Client: The target is the DUF7344 domain-containing protein from Halobaculum: MPADDVLRGPSDQSESLEEPIGRYPSTASLPEDDRHRVLASERRRHVLAIASARPAPIPLEALAAAVVAREDADPADDETRERAVISLHHVHLPLLDDHGVVEYDPNERELLA

The starting minibinder is: PLVFRSREELVEAVIEILYAMGISAREVADRGLADRIWRELRRRGYLVESEDQLEELLVEAYLRIQREARQ

In silico complex, binder last:
Amino acid sequence: MPADDVLRGPSDQSESLEEPIGRYPSTASLPEDDRHRVLASERRRHVLAIASARPAPIPLEALAAAVVAREDADPADDETRERAVISLHHVHLPLLDDHGVVEYDPNERELLA
Amino acid sequence: PLVFRSREELVEAVIEILYAMGISAREVADRGLADRIWRELRRRGYLVESEDQLEELLVEAYLRIQREARQ
């Protein structure tokens, strides 16, 4: 006799992004819509993974090389690395910092937390 | 009135905006820079539909400015 009485019907009101604390702990306090926006970019997810795995400070150039490597591109390629530096410095890191997910020092060009 | 704009025209507009703002290829990141550029593009009649498109335009603009600095 099949046991078809799975636990169905409980409300999924606690439904949240999967394991944000375990994978992206810096996003744990964000409202759900903000967390979705922050995590929508693959590049931003790489930044968060790198930030959690390496001690601060992380210089922008090292961060860009690590991001490029995670995207399966060649971090030694000057144009690929340069594009990553520009997008991190002007777009992604300011966005993450505005949400309080990282701390980025644009003058020193270092990720601090 | 809205006019259709190619990617090339949009990149050139971003370059002009960066120069008008006094921002060179070596400018320090500004938390509101991307938002100010997007707002200025709209004011000038350029349609940019997403943050991803804006990122692409900004990256390409900065690359061209850096390469032109060799002249």

Consultant: All the structures and binding effects discussed here are computed predictions rather than measurements.

Client: In the first round, what happens to binding when the binder carries E27H, E51W, L58S and E60Y?

Consultant: Predicted binding deteriorates sharply. Binder E60 had a salt bridge to target R83, while the other three only brushed the target. Losing that bridge may matter, but the variant has no reliable placement, and no single edit can be blamed.

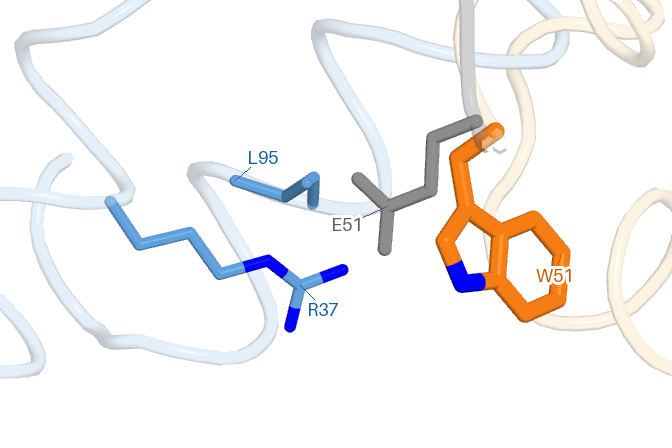
E51W overlaid on the earlier pose near target R37 and L95, with the old side chain gray, the new one orange and target residues blue. Dashes in these pictures mark polar contacts in a single prediction; the discussion ignores those that don't recur across predictions.

Client: Do L33K, E55P, L58F and V59E weaken or strengthen the binder's grip?

Consultant: They are predicted to weaken it greatly, leaving no dependable pose. Binder V59 sat against target R83, I86 and S87, and binder E55 hydrogen-bonded to target H92. Burying a charge and putting proline in the binder's third helix are both plausible costs.

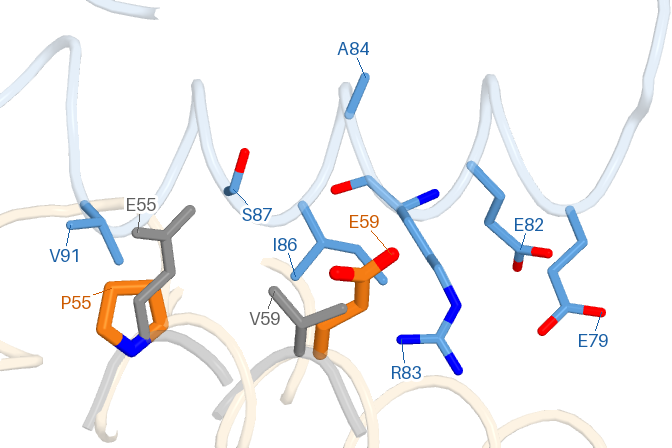
V59E and E55P overlaid on the earlier pose, near target R83, I86 and S87.

Client: Suppose R31W and L63K were present. Would this be a poorer binder?

Consultant: Yes, a poorer one in the model. The loop edit R31W gives up salt bridges to target D97 and D98. L63K gains one to target E79 but brings positive charge beside target R83, where leucine had nestled.

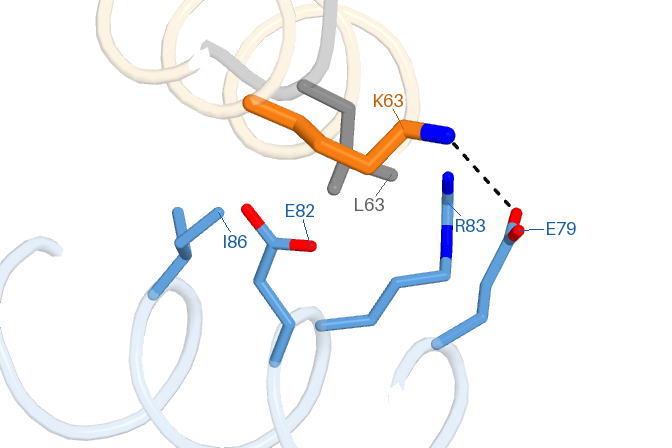
L63K among target E79, E82, R83 and I86.

Client: What happens with L33F, E51Q, E60F and L63H?

Consultant: Binding is expected to deteriorate badly, and no trustworthy complex emerges. E60F removes the charge paired with target R83, while L63H may disturb the packing against target E82, R83 and I86.

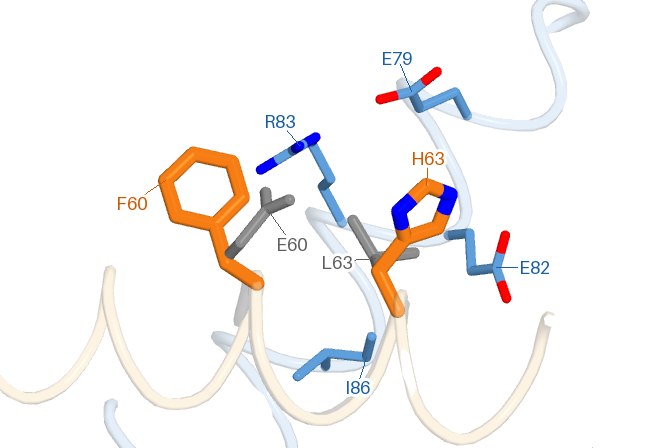
L63H and E60F overlaid on the earlier pose, near target E79, E82, R83 and I86.

Client: Do E55D and Q66R weaken or strengthen the grip?

Consultant: Neither, the predicted grip is essentially unchanged. The shorter aspartate hydrogen-bonds to target S87 and H92, and the arginine adds a salt bridge to target E82, without net benefit. The starting design remains the running best.

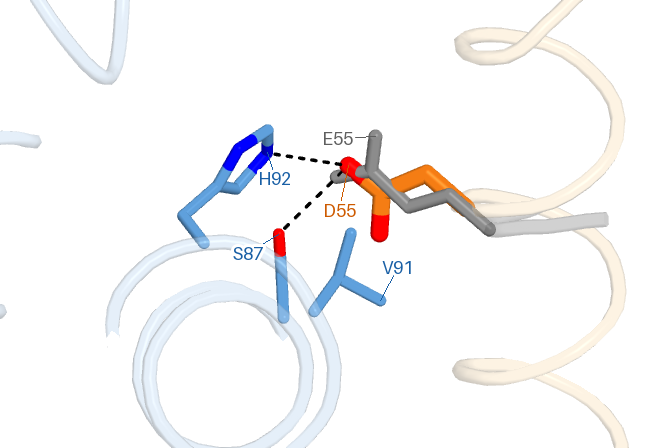
E55D beside target S87, V91 and H92.

Client: Suppose the binder had E55V, V59Q, E60Q and Y62L. Would it be poorer?

Consultant: Yes, far poorer by prediction, with no settled pose. All four lie in the binder's third helix and together contacted target R83, I86, S87, H90 and H92. Their separate costs cannot be untangled.

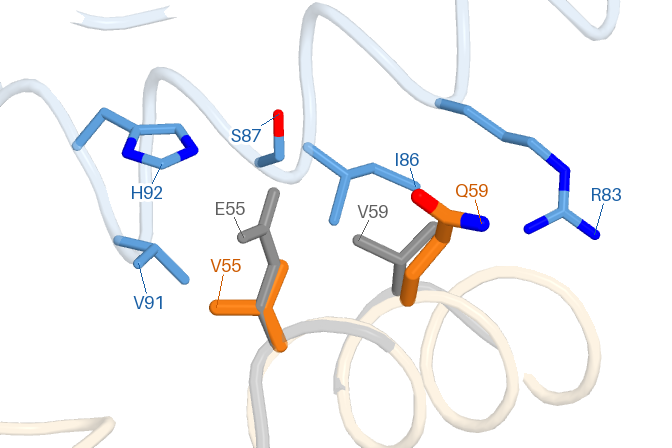
V59Q and E55V overlaid on the earlier pose, near target R83, I86, S87 and H92.

Client: What happens when it carries L63R and Q66F?

Consultant: Modelled binding deteriorates, although the arginine pairs with target E79 and E82 and the phenylalanine rests against target I86 and H90. Like lysine earlier, the arginine sits close to target R83, so repulsion may offset those gains.

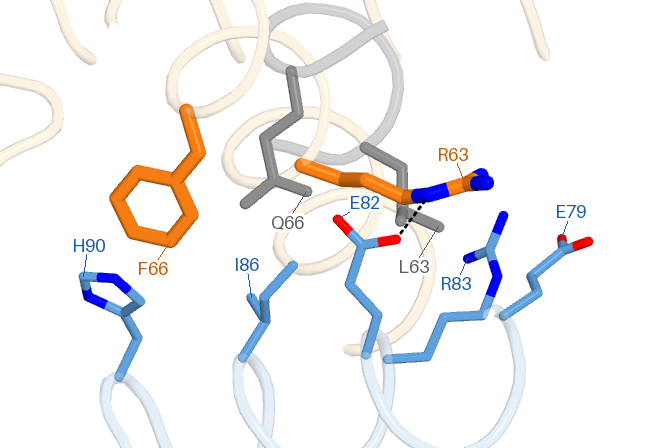
L63R and Q66F with target E79, E82, R83, I86 and H90.

Client: Do A29N and Q66W loosen or tighten the grip?

Consultant: They loosen it, according to the prediction. The tryptophan leans on target I86, but the loop edit A29N loses both packing and a backbone hydrogen bond with target H89. That loss of loop contact could be responsible.

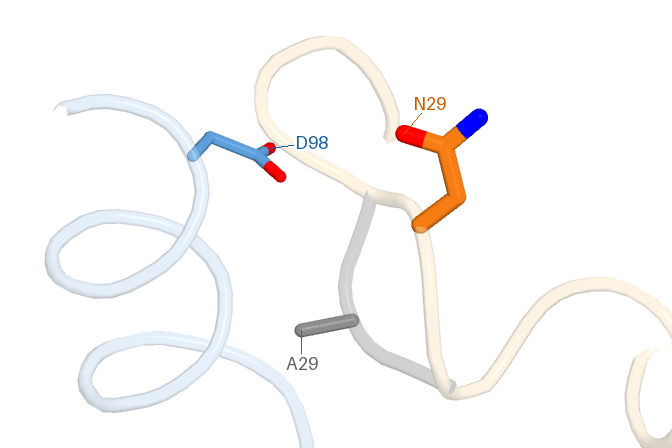
A29N near target D98, with the old binder overlaid on the new pose.

Client: Suppose F4Y and Q66R were present. Would binding suffer?

Consultant: No, it is predicted to be about as good as before, and neither edit is kept. Binder position 4 makes no lasting contact either way. The arginine now lies near the like-charged target R109, and binder E55 stops packing against target S87.

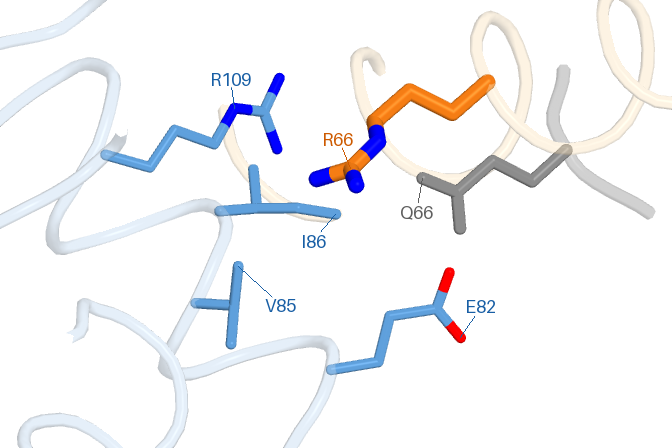
Q66R with target E82, V85, I86 and R109.

Client: What happens in the round with R31E, E60R, Q66M and R67L?

Consultant: Computed binding falls steeply, with no credible pose. R31E reverses the charge facing target D97 and D98, E60R reverses the one facing target R83, and R67L removes the partner of target E79. Lost charge complementarity is the likely cause.

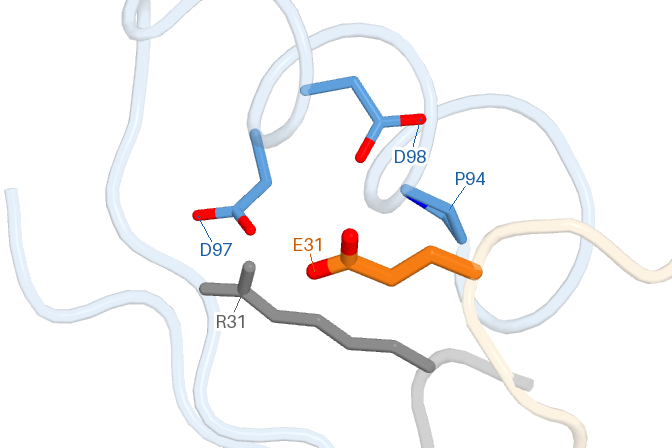
R31E near target P94, D97 and D98.

Client: Do L58N and V59A weaken or strengthen the grip?

Consultant: They weaken it severely in the model, and the binder cannot be placed with confidence. Alanine offers less bulk than valine against target R83, I86 and S87, while asparagine puts a polar group near target V91. Both probably erode hydrophobic packing.

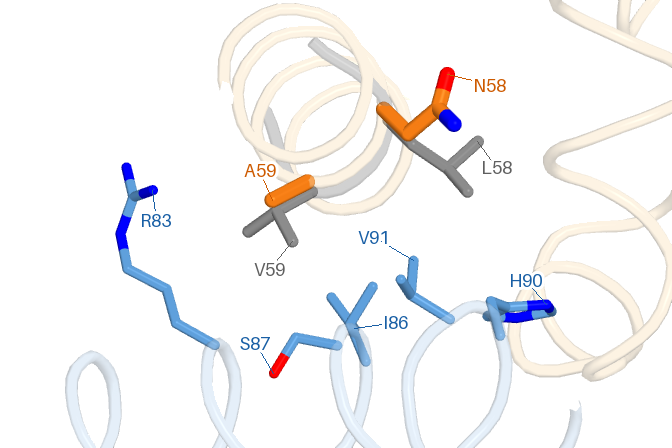
V59A and L58N overlaid on the earlier pose, near target R83, I86, S87, H90 and V91.

Client: Suppose it carried E55F and R67Y. Would it be a poorer binder?

Consultant: Yes, a much poorer one is predicted, with its placement uncertain. Aromatic rings replace the hydrogen-bond partner of target H92 and the salt-bridge partner of target E79, suggesting that at least one of those polar contacts matters.

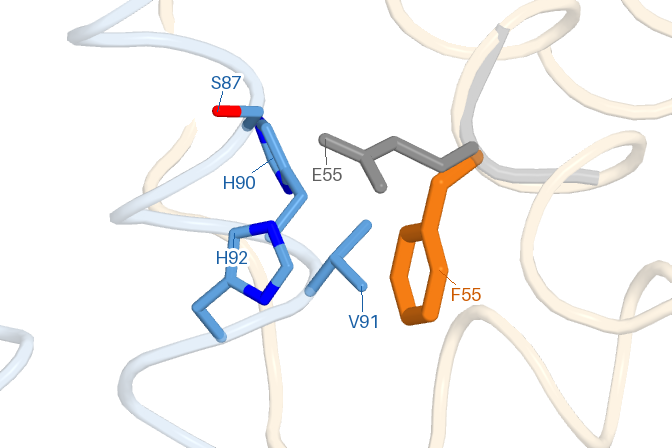
E55F overlaid on the earlier pose, near target S87, H90, V91 and H92.

Client: What happens with A29S and Y62F?

Consultant: Predicted binding improves, and this becomes the running best. The serine still touches target H89, though without alanine's backbone hydrogen bond. Phenylalanine keeps tyrosine's contacts with target I86 and H90. These contacts do not explain the gain.

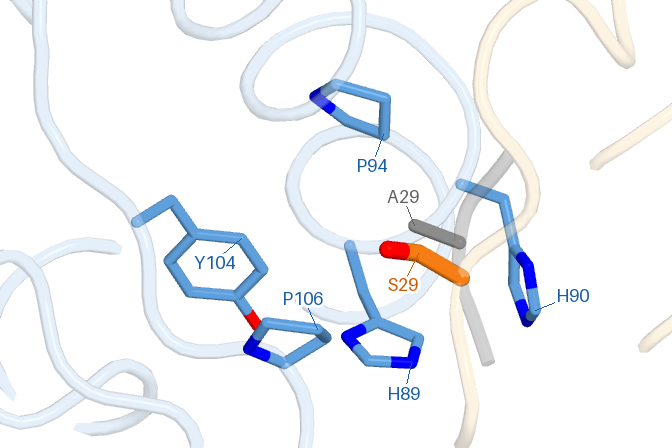
A29S near target H89, H90 and P106, with the old binder overlaid on the new pose.

Client: On that design, do E27H and F62L weaken or strengthen the grip?

Consultant: They weaken the modelled grip, so both are dropped. The pose shifts, and E27H loses a backbone hydrogen bond to target H89. Leucine still meets target I86 and H90, though perhaps less snugly than a flat ring.

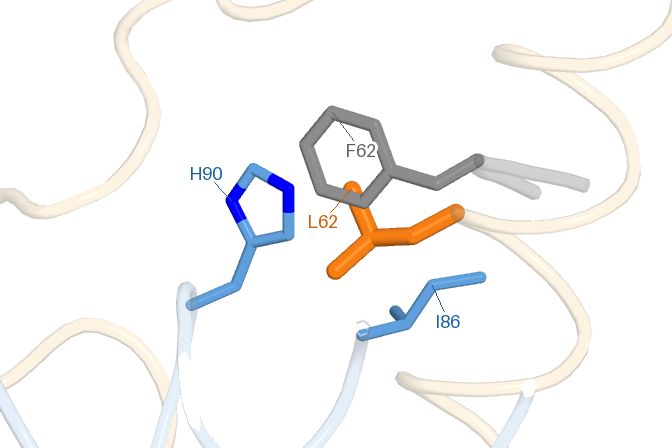
F62L beside target I86 and H90.

Client: Suppose R26P and E55D were present. Would the binder be poorer?

Consultant: No, it is predicted to be better, and both join the running best. The pose shifts. Where arginine had no stable contact, proline meets target I86 and makes a backbone hydrogen bond to target H90. Binder V28 and S29 gain hydrogen bonds to target H89 and N107 respectively, though binder D35 loses its bridge to target R37. The new aspartate keeps the bonds to target S87 and H92. E55D was neutral alongside Q66R, so proline, perhaps by stiffening the loop, is a plausible but unproven contributor.

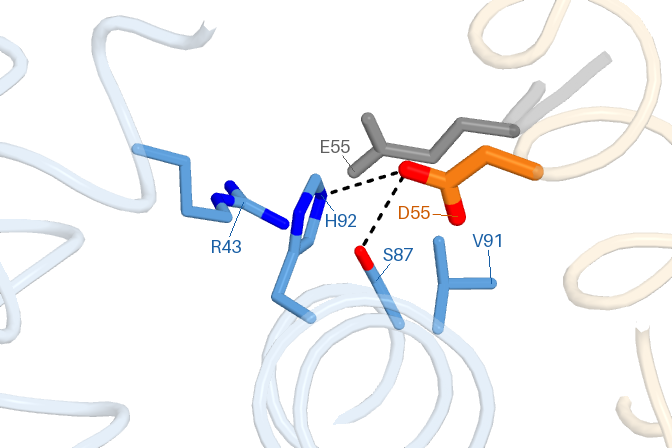
E55D with target R43, S87, V91 and H92.

Client: What happens when V28S, A34L, L58I and R70A are added?

Consultant: Binding is expected to improve, and all four enter the running best. Binder L34 and I58 press against target V91, which their predecessors only grazed. The backbone at binder position 28 now bonds to target H90 as well as H89, and R70A gives up only a faint contact. The bridge to target R37 returns, while some loop contacts disappear. Closer hydrophobic packing may help, but no edit is isolated.

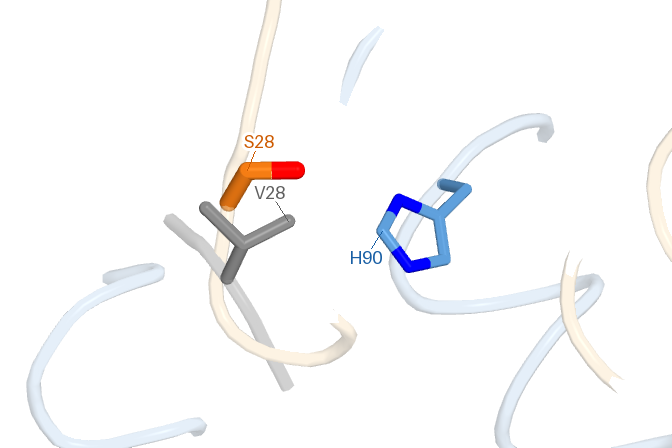
V28S beside target H90.

Client: Do S28E and D55E weaken or strengthen the grip?

Consultant: They weaken the predicted grip and are not kept. D55E adds a salt bridge to target R43, but S28E loses the backbone bond to target H89, and binder R31 loses its bridge to target D97. The losses seem to outweigh the gain.

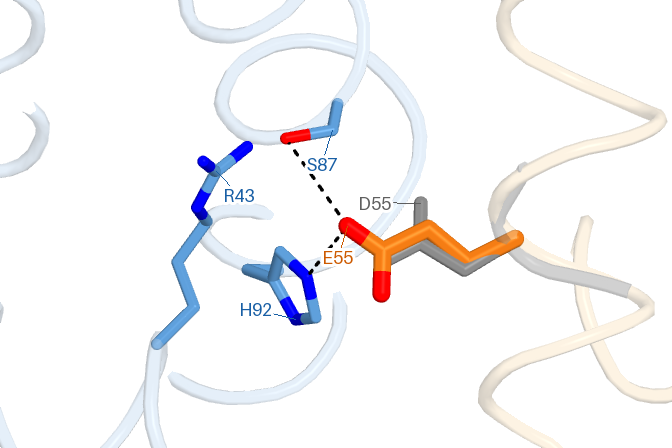
D55E near target R43, S87 and H92, with the old binder overlaid on the new pose.

Client: Which design is best overall?

Consultant: The one carrying R26P, V28S, A29S, A34L, E55D, L58I, Y62F and R70A. It is predicted to bind far better than the start, with a confidently modelled interface. Its sequence is: PLVFRSREELVEAVIEILYAMGISAPESSDRGLLDRIWRELRRRGYLVESEDQLDELIVEAFLRIQREAAQ

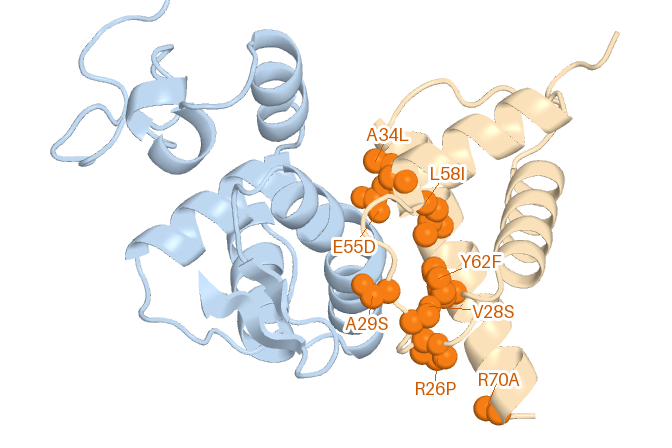
The final complex, with the target pale blue, the binder pale orange and side chains that differ from the start as orange spheres.

Client: What does this target want from a binder?

Consultant: The predictions favor a hydrophobic center: binder V59, F62 and L63 around target I86, and binder L34 and I58 against target V91. Around it they favor matched charges, with binder R31, E60 and R67 facing target D97, R83 and E79 respectively, and binder D35 and E51 facing target R37. They also favor an acidic side chain at binder position 55, hydrogen-bonding to target S87 and H92, and a binder loop with P26 and small residues at 28 and 29, its backbone engaging target H89 and H90.

They disfavor positive charge at binder position 63, removal or reversal of the charges at 31, 60 and 67, and smaller or polar residues at 59. An extra salt bridge is no guarantee of improvement. Every round combines edits, so these preferences for individual positions remain inferences.